# Mutations at the interface of an antibody Fv with AcpXL

The target was AcpXL, an acyl carrier protein from Gammaproteobacteria. Its modelled binding site comprised helical surfaces, where acidic and hydrophobic side chains lie side by side, and the adjoining loops.

Target sequence: MNHQDVVAKLIELVTPFAEGRALVINETTGITSELGLDSLKVMDLVVAVEDEFDISVPINALAEVRTVGDFASLIQKSAG

Starting Fv: VH: EVKLLESGPGLVQPSQTLSLTCTVSGFSLTRLGVSWVRQPPGKGLEWIAAIFYDGDISYNSALKSRLSINRDTSKSQVFLKMNSLQTEDTAIYFCTRTRASGTLDYWGPGTMVTVSS VL: DIQMTQSPPSLSASLGDKVTITCQASQDVDDFLAWYQQKPGKAPRQLIRYIRYPSLGTPSRFSGSGSGRDFSFSISNVASEDIASYYCLQSFSGSTFGAGTKLEIK

Structure prediction before any mutation:
């Protein structure tokens, strides 16, 4: 799966968390800063990602993930 | 269809070394890891060891001195060795698919290992 | 090493009951707590991961809750197919199963 395919799928997975926000989501969108994901909601997203991509998400690496694009890159690394 | 299948000797004698193989299909060992879990007859589950997607290894501290886990990713196989077997090591041995978080989402059917003279 | 204290060791319930099983960790295990079901003669099956997230195919009557060191697993509307042993697992530091809870239907 290339980066753009991962970004497109990841945007689908994060869209429910943007409920009630007037926000256009793209790969520069901030996961905590713009989507408002706190630590509990981030786990909802991690679970959705593990189920969608059938990978190991290295949860300790999430601290360095700031944007949708950053998370897409992490997913690509975890998919080999 | 994720599948895991254990194979081993069935019956072994005390002081010998146990060698078990877990053969997996439906996923790559470079994406997801494998753990070994055992269950003595009529008893609970005991986690033994894991080898993760990145090759990192974790052992049950009480058993660590007798254990070795490794893998061959090209053959989709994970291997467990346990030295110095005793009758208390009699158990069903399971291999199970392991995410980086340590959750165990798919299990093999288990293989019985009896340690008896 | 992290100890997991699971209670009760056995339960007897009527069909339709709600039952609750608890696990206490000897230290904070963050989100790394899962629940497993094992029917007699079968391999375990993961029901709940990350404290509260159902695994694929887990019936909605199964739920998990808790945080830190204290965790609960509940079965609402107990059915005959729920006869099994249930185990918690921490995976924060190494991995440790609870001692298990055997559920019987009376």

All structures and mutational effects came from computation, and none was measured experimentally. The prefixes H: and L: mark the binder's heavy and light chains, numbered sequentially, while target residues have no prefix. Each variant was made from, and compared with, the best design so far, called the reference.

## The CDR loops and adjacent framework

Variant 1 combined H:R31->I, H:S101->T, L:F32->M and L:R49->S. H:R31 had hydrogen-bonded to S56 and A79, H:S101 had grazed I59, L:F32 had rested against I59, and framework residue L:R49 had formed a salt bridge with D51. Predicted affinity fell sharply. The complex could not be modelled reliably, so the lost polar contacts were only a possible cause.

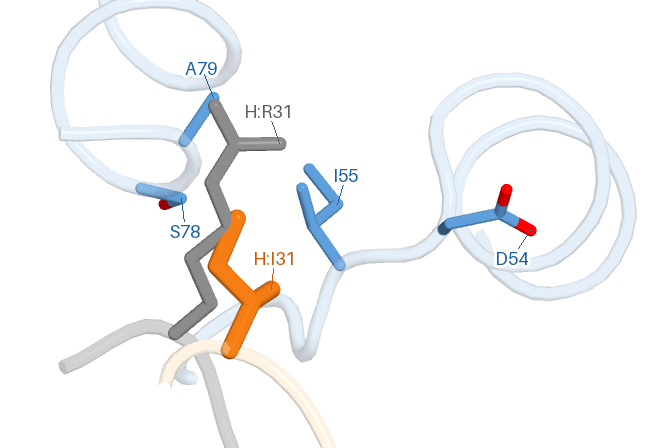
H:R31->I near D54, I55, S78 and A79, with the old side chain gray, the new one orange and target residues blue. These views use one predicted model apiece and draw its polar contacts as dashes; only those that persist from model to model count as bonds in the text.

Variant 2 carried H:R97->K, H:A100->G, L:R49->G and L:Y50->K. The arginines had paired with D54 and D51, respectively, and the H:A100 backbone had bonded to S56. L:Y50 had covered M43, V47, E50 and I59 while hydrogen-bonding to E50. The variant was predicted to bind far more weakly. No dependable placement emerged, perhaps because charge pairing and aromatic packing were disturbed together.

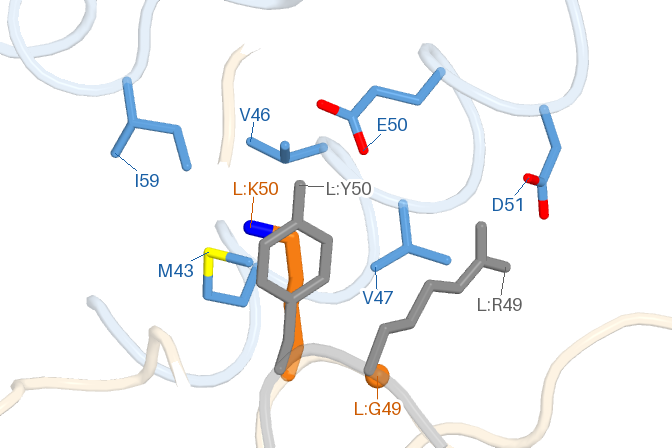
L:Y50->K and L:R49->G overlaid on the reference pose, near M43, V47, E50 and D51.

Variant 3 introduced H:R99->L, H:A100->L, L:Y50->W and L:Y53->H. Besides the H:A100 and L:Y50 contacts above, this involved those of H:R99 with E50, D54 and I55, and of L:Y53 with M43, D44 and V47. The modelled interaction got much weaker. Its geometry was uncertain, and no single mutation could be blamed.

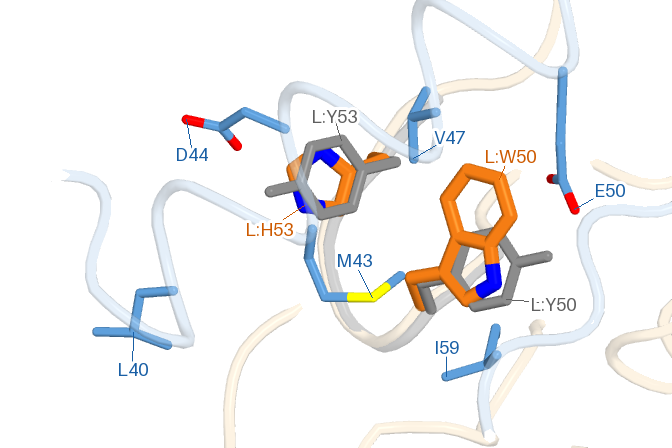
L:Y50->W and L:Y53->H overlaid on the reference pose, near M43, D44, V47 and E50.

## Around the target loop from D54 to P58

Variant 4 paired H:A100->S in CDR-H3 with L:D31->I in CDR-L1. The alanine had bonded to S56 through its backbone, and the aspartate had scarcely reached M43. Predicted affinity rose, and this became the reference. H:S100 added a hydrogen bond to the V57 backbone, while L:I31 settled against M43 and I59. Either the new hydroxyl or the better hydrophobic match could have been responsible.

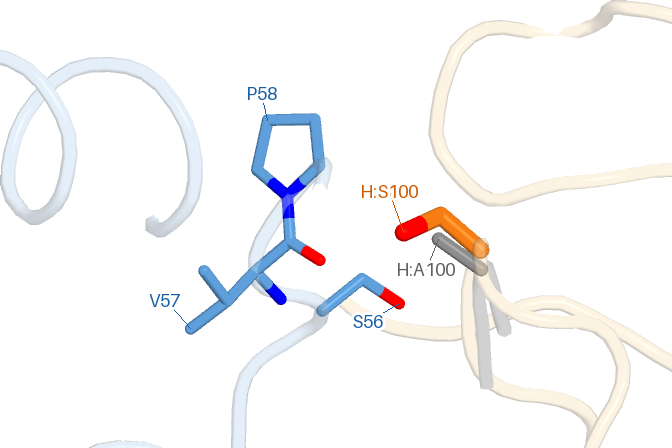
H:A100->S beside S56, V57 and P58.

Variant 5 contained H:F52->Y, at a position without persistent contact, and H:R99->G, which removed a salt bridge to D54, a bond to the I55 backbone and packing against E50. It was expected to be a stronger binder, and both mutations were kept. H:Y52 stayed out of steady contact and H:G99 only brushed S56. However, H:S100 gained a bond to S56, L:R49 paired with E50, and L:L56 met D51, although H:L32 lost D54 and I55 and H:Y53 lost S56. Glycine may have let the interface resettle.

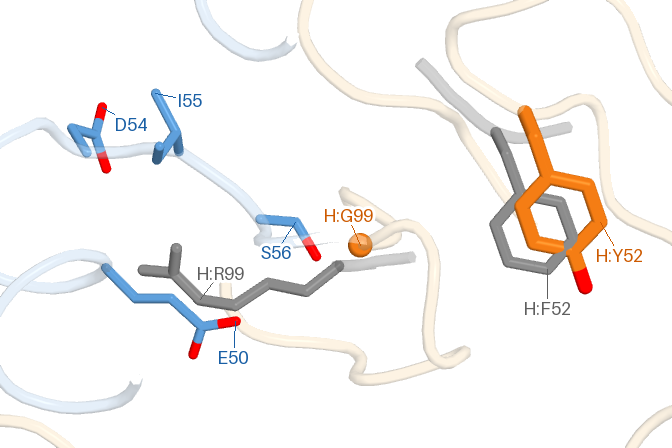
H:R99->G and H:F52->Y with E50, D54, I55 and S56.

Variant 6 combined H:T30->V, H:R31->N and H:L32->F in CDR-H1 with L:Y50->I. H:T30 had made no lasting contact, H:R31 had engaged A79, H:L32 had touched S56, and L:Y50 had covered the patch around V47 and E50. Predicted affinity fell steeply. No reliable structure resulted, but losing the tyrosine was a plausible cause.

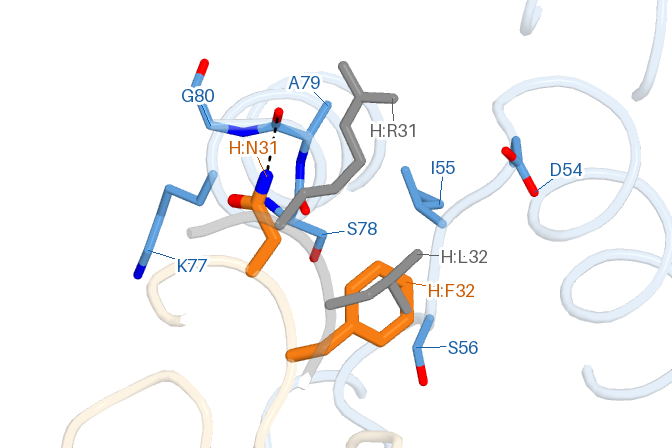
H:R31->N and H:L32->F near D54, S56, S78 and A79.

Variant 7 made H:L32->F alone, replacing the leucine against S56. The mutation was predicted to be helpful and was carried forward. The larger ring reached D54 and I55 as well as S56, probably filling space along the loop, and L:R52 gained a salt bridge to D44. This mutation by itself therefore did not explain the preceding result.

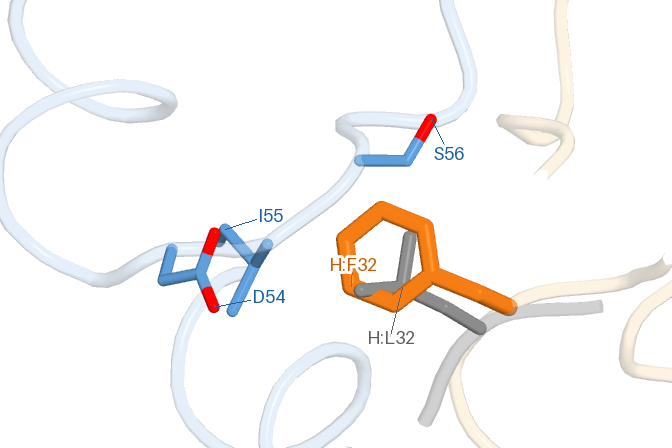
H:L32->F beside D54, I55 and S56.

In variant 8, H:R31->S shortened a residue that had lain against A79 and G80 and bonded to the A79 backbone. The modelled interaction got stronger, giving a new reference. Serine kept the bond and lost the packing, so the contacts did not explain the gain.

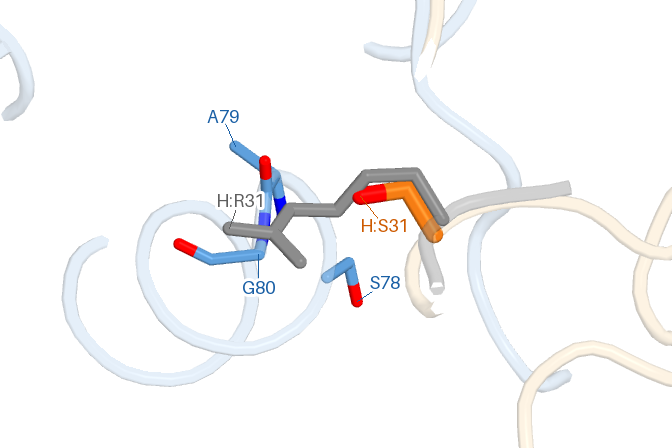
H:R31->S beside S78, A79 and G80.

Variant 9 introduced H:S101->R where serine had lightly touched S56, V57 and I59. It was predicted to bind more weakly and was set aside. The arginine leaned on I59 and H:S31 gained a bond to S78, but L:I31 lost I59 and L:Y53 lost its bond to L40. The long side chain may have crowded the light chain.

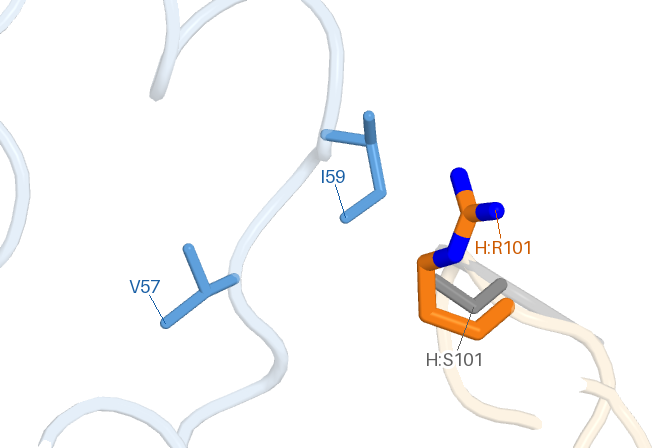
H:S101->R beside V57 and I59.

## CDR-L2 and the acidic helix

Variant 10 joined L:R49->A, removing salt bridges to E50 and D51, with L:Y50->F, removing the hydroxyl from a residue bonded to E50. It was expected to be a much weaker binder. No convincing complex was obtained, suggesting that an aromatic ring was insufficient without at least some of these polar contacts.

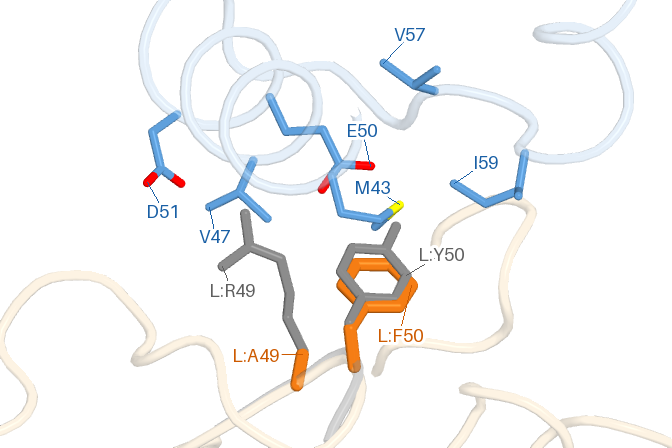
L:Y50->F and L:R49->A overlaid on the reference pose, near V47, E50 and D51.

Variant 11 carried L:Y53->N. The tyrosine had lain across M43, D44 and V47 and hydrogen-bonded to L40 and D44. The change was predicted to be harmless but offered no clear gain, and the reference stood. Asparagine still contacted D44 and V47, while L:R49 reached V47 and L:R52 engaged L40, possibly compensating for the ring.

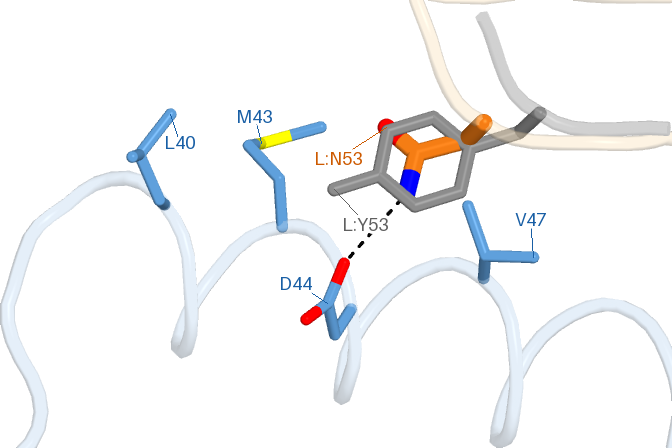
L:Y53->N beside L40, M43, D44 and V47.

In variant 12, L:L56->R replaced a leucine resting against D51. Predicted affinity was essentially unchanged, and leucine was retained. The arginine formed salt bridges with D51 and D54, whose benefit may have been offset by the cost of stripping water from the charges.

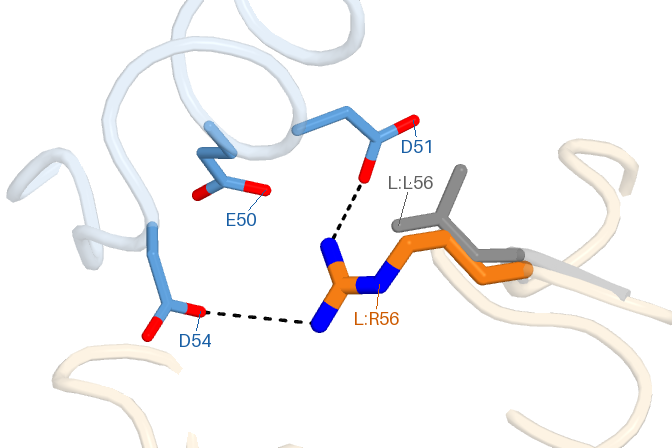
L:L56->R beside E50, D51 and D54.

## CDR-H3 and the surrounding loops

Variant 13 comprised H:R97->A, H:S101->T, L:I31->L and L:Y53->R. H:R97 had paired with D54, H:S101 had skimmed S56, V57 and I59, L:I31 had touched M43 and I59, and L:Y53 had lined the helix around D44. The modelled interaction got far weaker. No trustworthy arrangement was found, and the missing salt bridge was one candidate explanation.

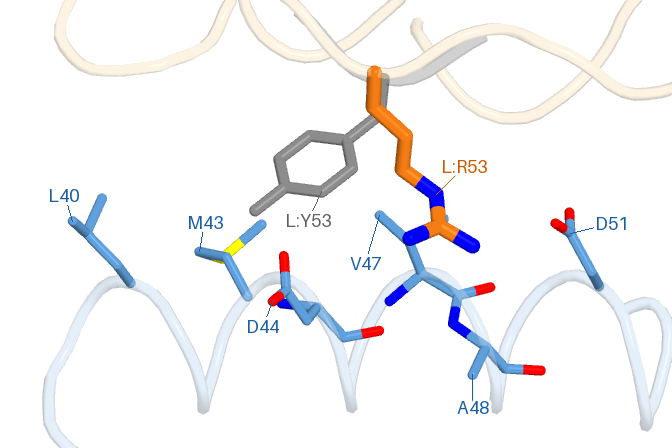
L:Y53->R overlaid on the reference pose, near L40, M43, D44 and V47.

Variant 14 changed only the partner of D54, through H:R97->H. Predicted affinity fell sharply. Histidine made no stable target contact, probably because it is shorter than arginine and mostly uncharged.

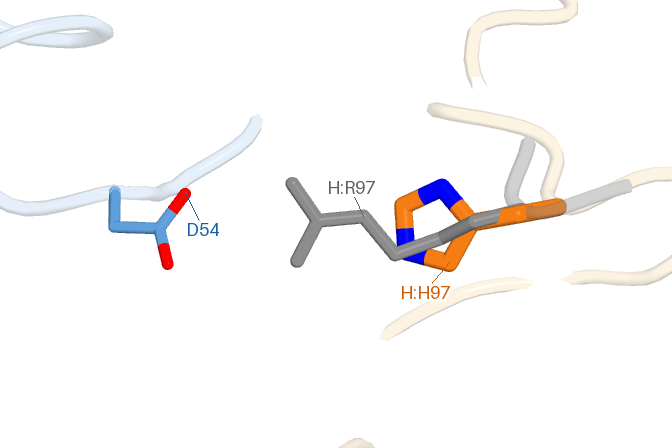
H:R97->H with D54.

Variant 15 replaced the same D54 partner through H:R97->P. This was predicted to be very harmful. The Fv could not be placed with confidence. Proline cannot form the salt bridge and may also have distorted CDR-H3.

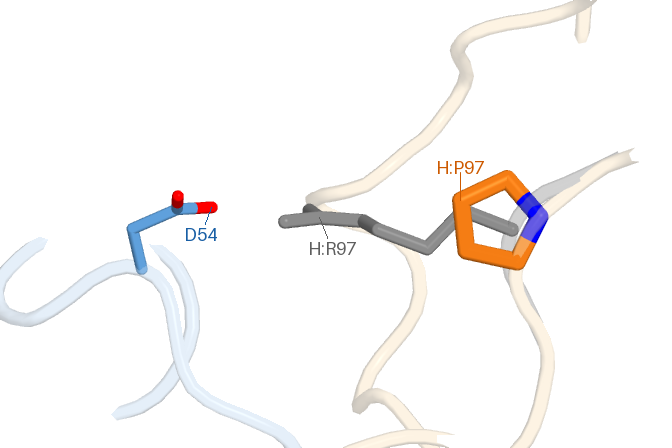
H:R97->P overlaid on the reference pose, with D54.

In variant 16, L:I31->L moved the branch point of a side chain touching M43 and I59. It was predicted to bind about as tightly and was not adopted. Leucine kept only M43, suggesting that contact with I59 from here mattered little.

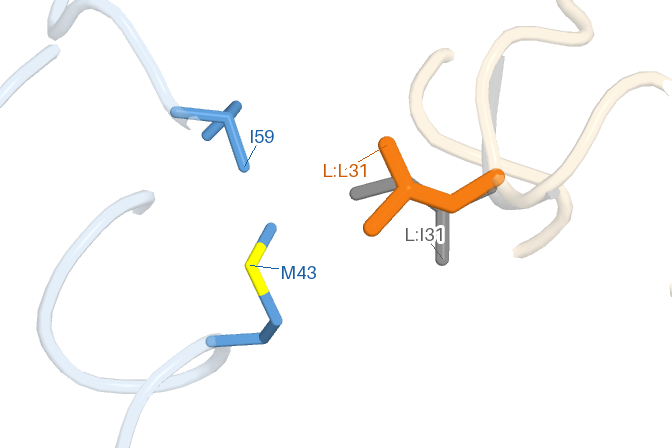
L:I31->L beside M43 and I59.

Variant 17 combined H:Y53->R, L:F32->R, L:Y53->G and L:L56->I. The old residues had, respectively, grazed P58, rested on I59, lined the helix from L40 to V47, and touched D51. The variant was predicted to bind more tightly and became the reference. H:R53 lay against S78 and bonded to its backbone, L:R32 and L:I56 kept their predecessors' partners, and L:G53 hardly reached V47. H:S101 gained packing and a hydrogen bond with I59 and L:R49 met V47, while H:S100 lost two hydrogen bonds. The new contacts may have outweighed the losses, but no mutation could be credited individually.

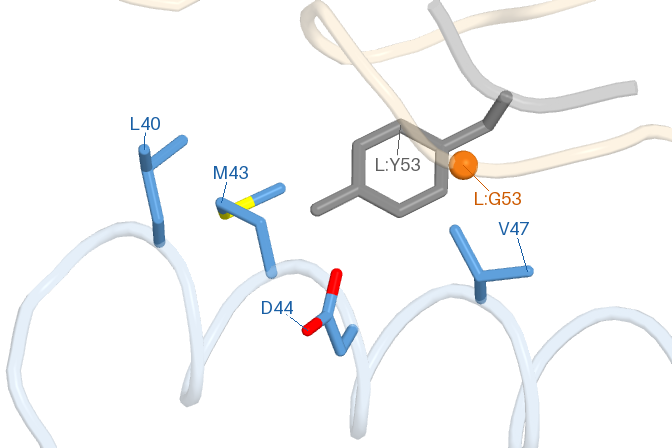
L:Y53->G beside L40, M43, D44 and V47.

## The interface as a whole

Variant 17 was the best design overall and was expected to be a far stronger binder than the starting Fv. It carried H:R31->S, H:L32->F, H:F52->Y, H:Y53->R, H:R99->G, H:A100->S, L:D31->I, L:F32->R, L:Y53->G and L:L56->I, and its interface was modelled with confidence.

Final Fv: VH: EVKLLESGPGLVQPSQTLSLTCTVSGFSLTSFGVSWVRQPPGKGLEWIAAIYRDGDISYNSALKSRLSINRDTSKSQVFLKMNSLQTEDTAIYFCTRTGSSGTLDYWGPGTMVTVSS VL: DIQMTQSPPSLSASLGDKVTITCQASQDVDIRLAWYQQKPGKAPRQLIRYIRGPSIGTPSRFSGSGSGRDFSFSISNVASEDIASYYCLQSFSGSTFGAGTKLEIK

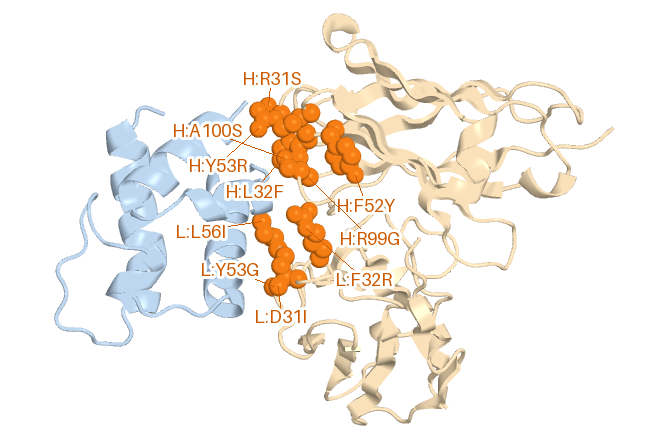
The whole final complex, with the target pale blue, the binder pale orange and side chains that differ from the start as orange spheres.

The predictions favored arginine at H:R97 opposite D54, the requirement best supported by single mutations. They also favored keeping L:R49 against E50 and D51, and L:Y50, with its ring and hydroxyl, over M43, V47, E50 and I59. Every variant altering either lost much predicted affinity, although neither was changed alone.

Around this core, the models preferred a large aromatic side chain at H:F32 along the target loop and a small polar one at H:S31. Small residues at H:G99 and H:S100, an aliphatic residue at L:I31 and a long polar one at H:R53 were favored as parts of combinations, whereas the ring at L:Y53 was dispensable. The predictions argued against replacing the core residues or assuming that any added positive charge suits this acidic surface, since arginine was neutral in place of L:L56 and unfavorable in place of H:S101.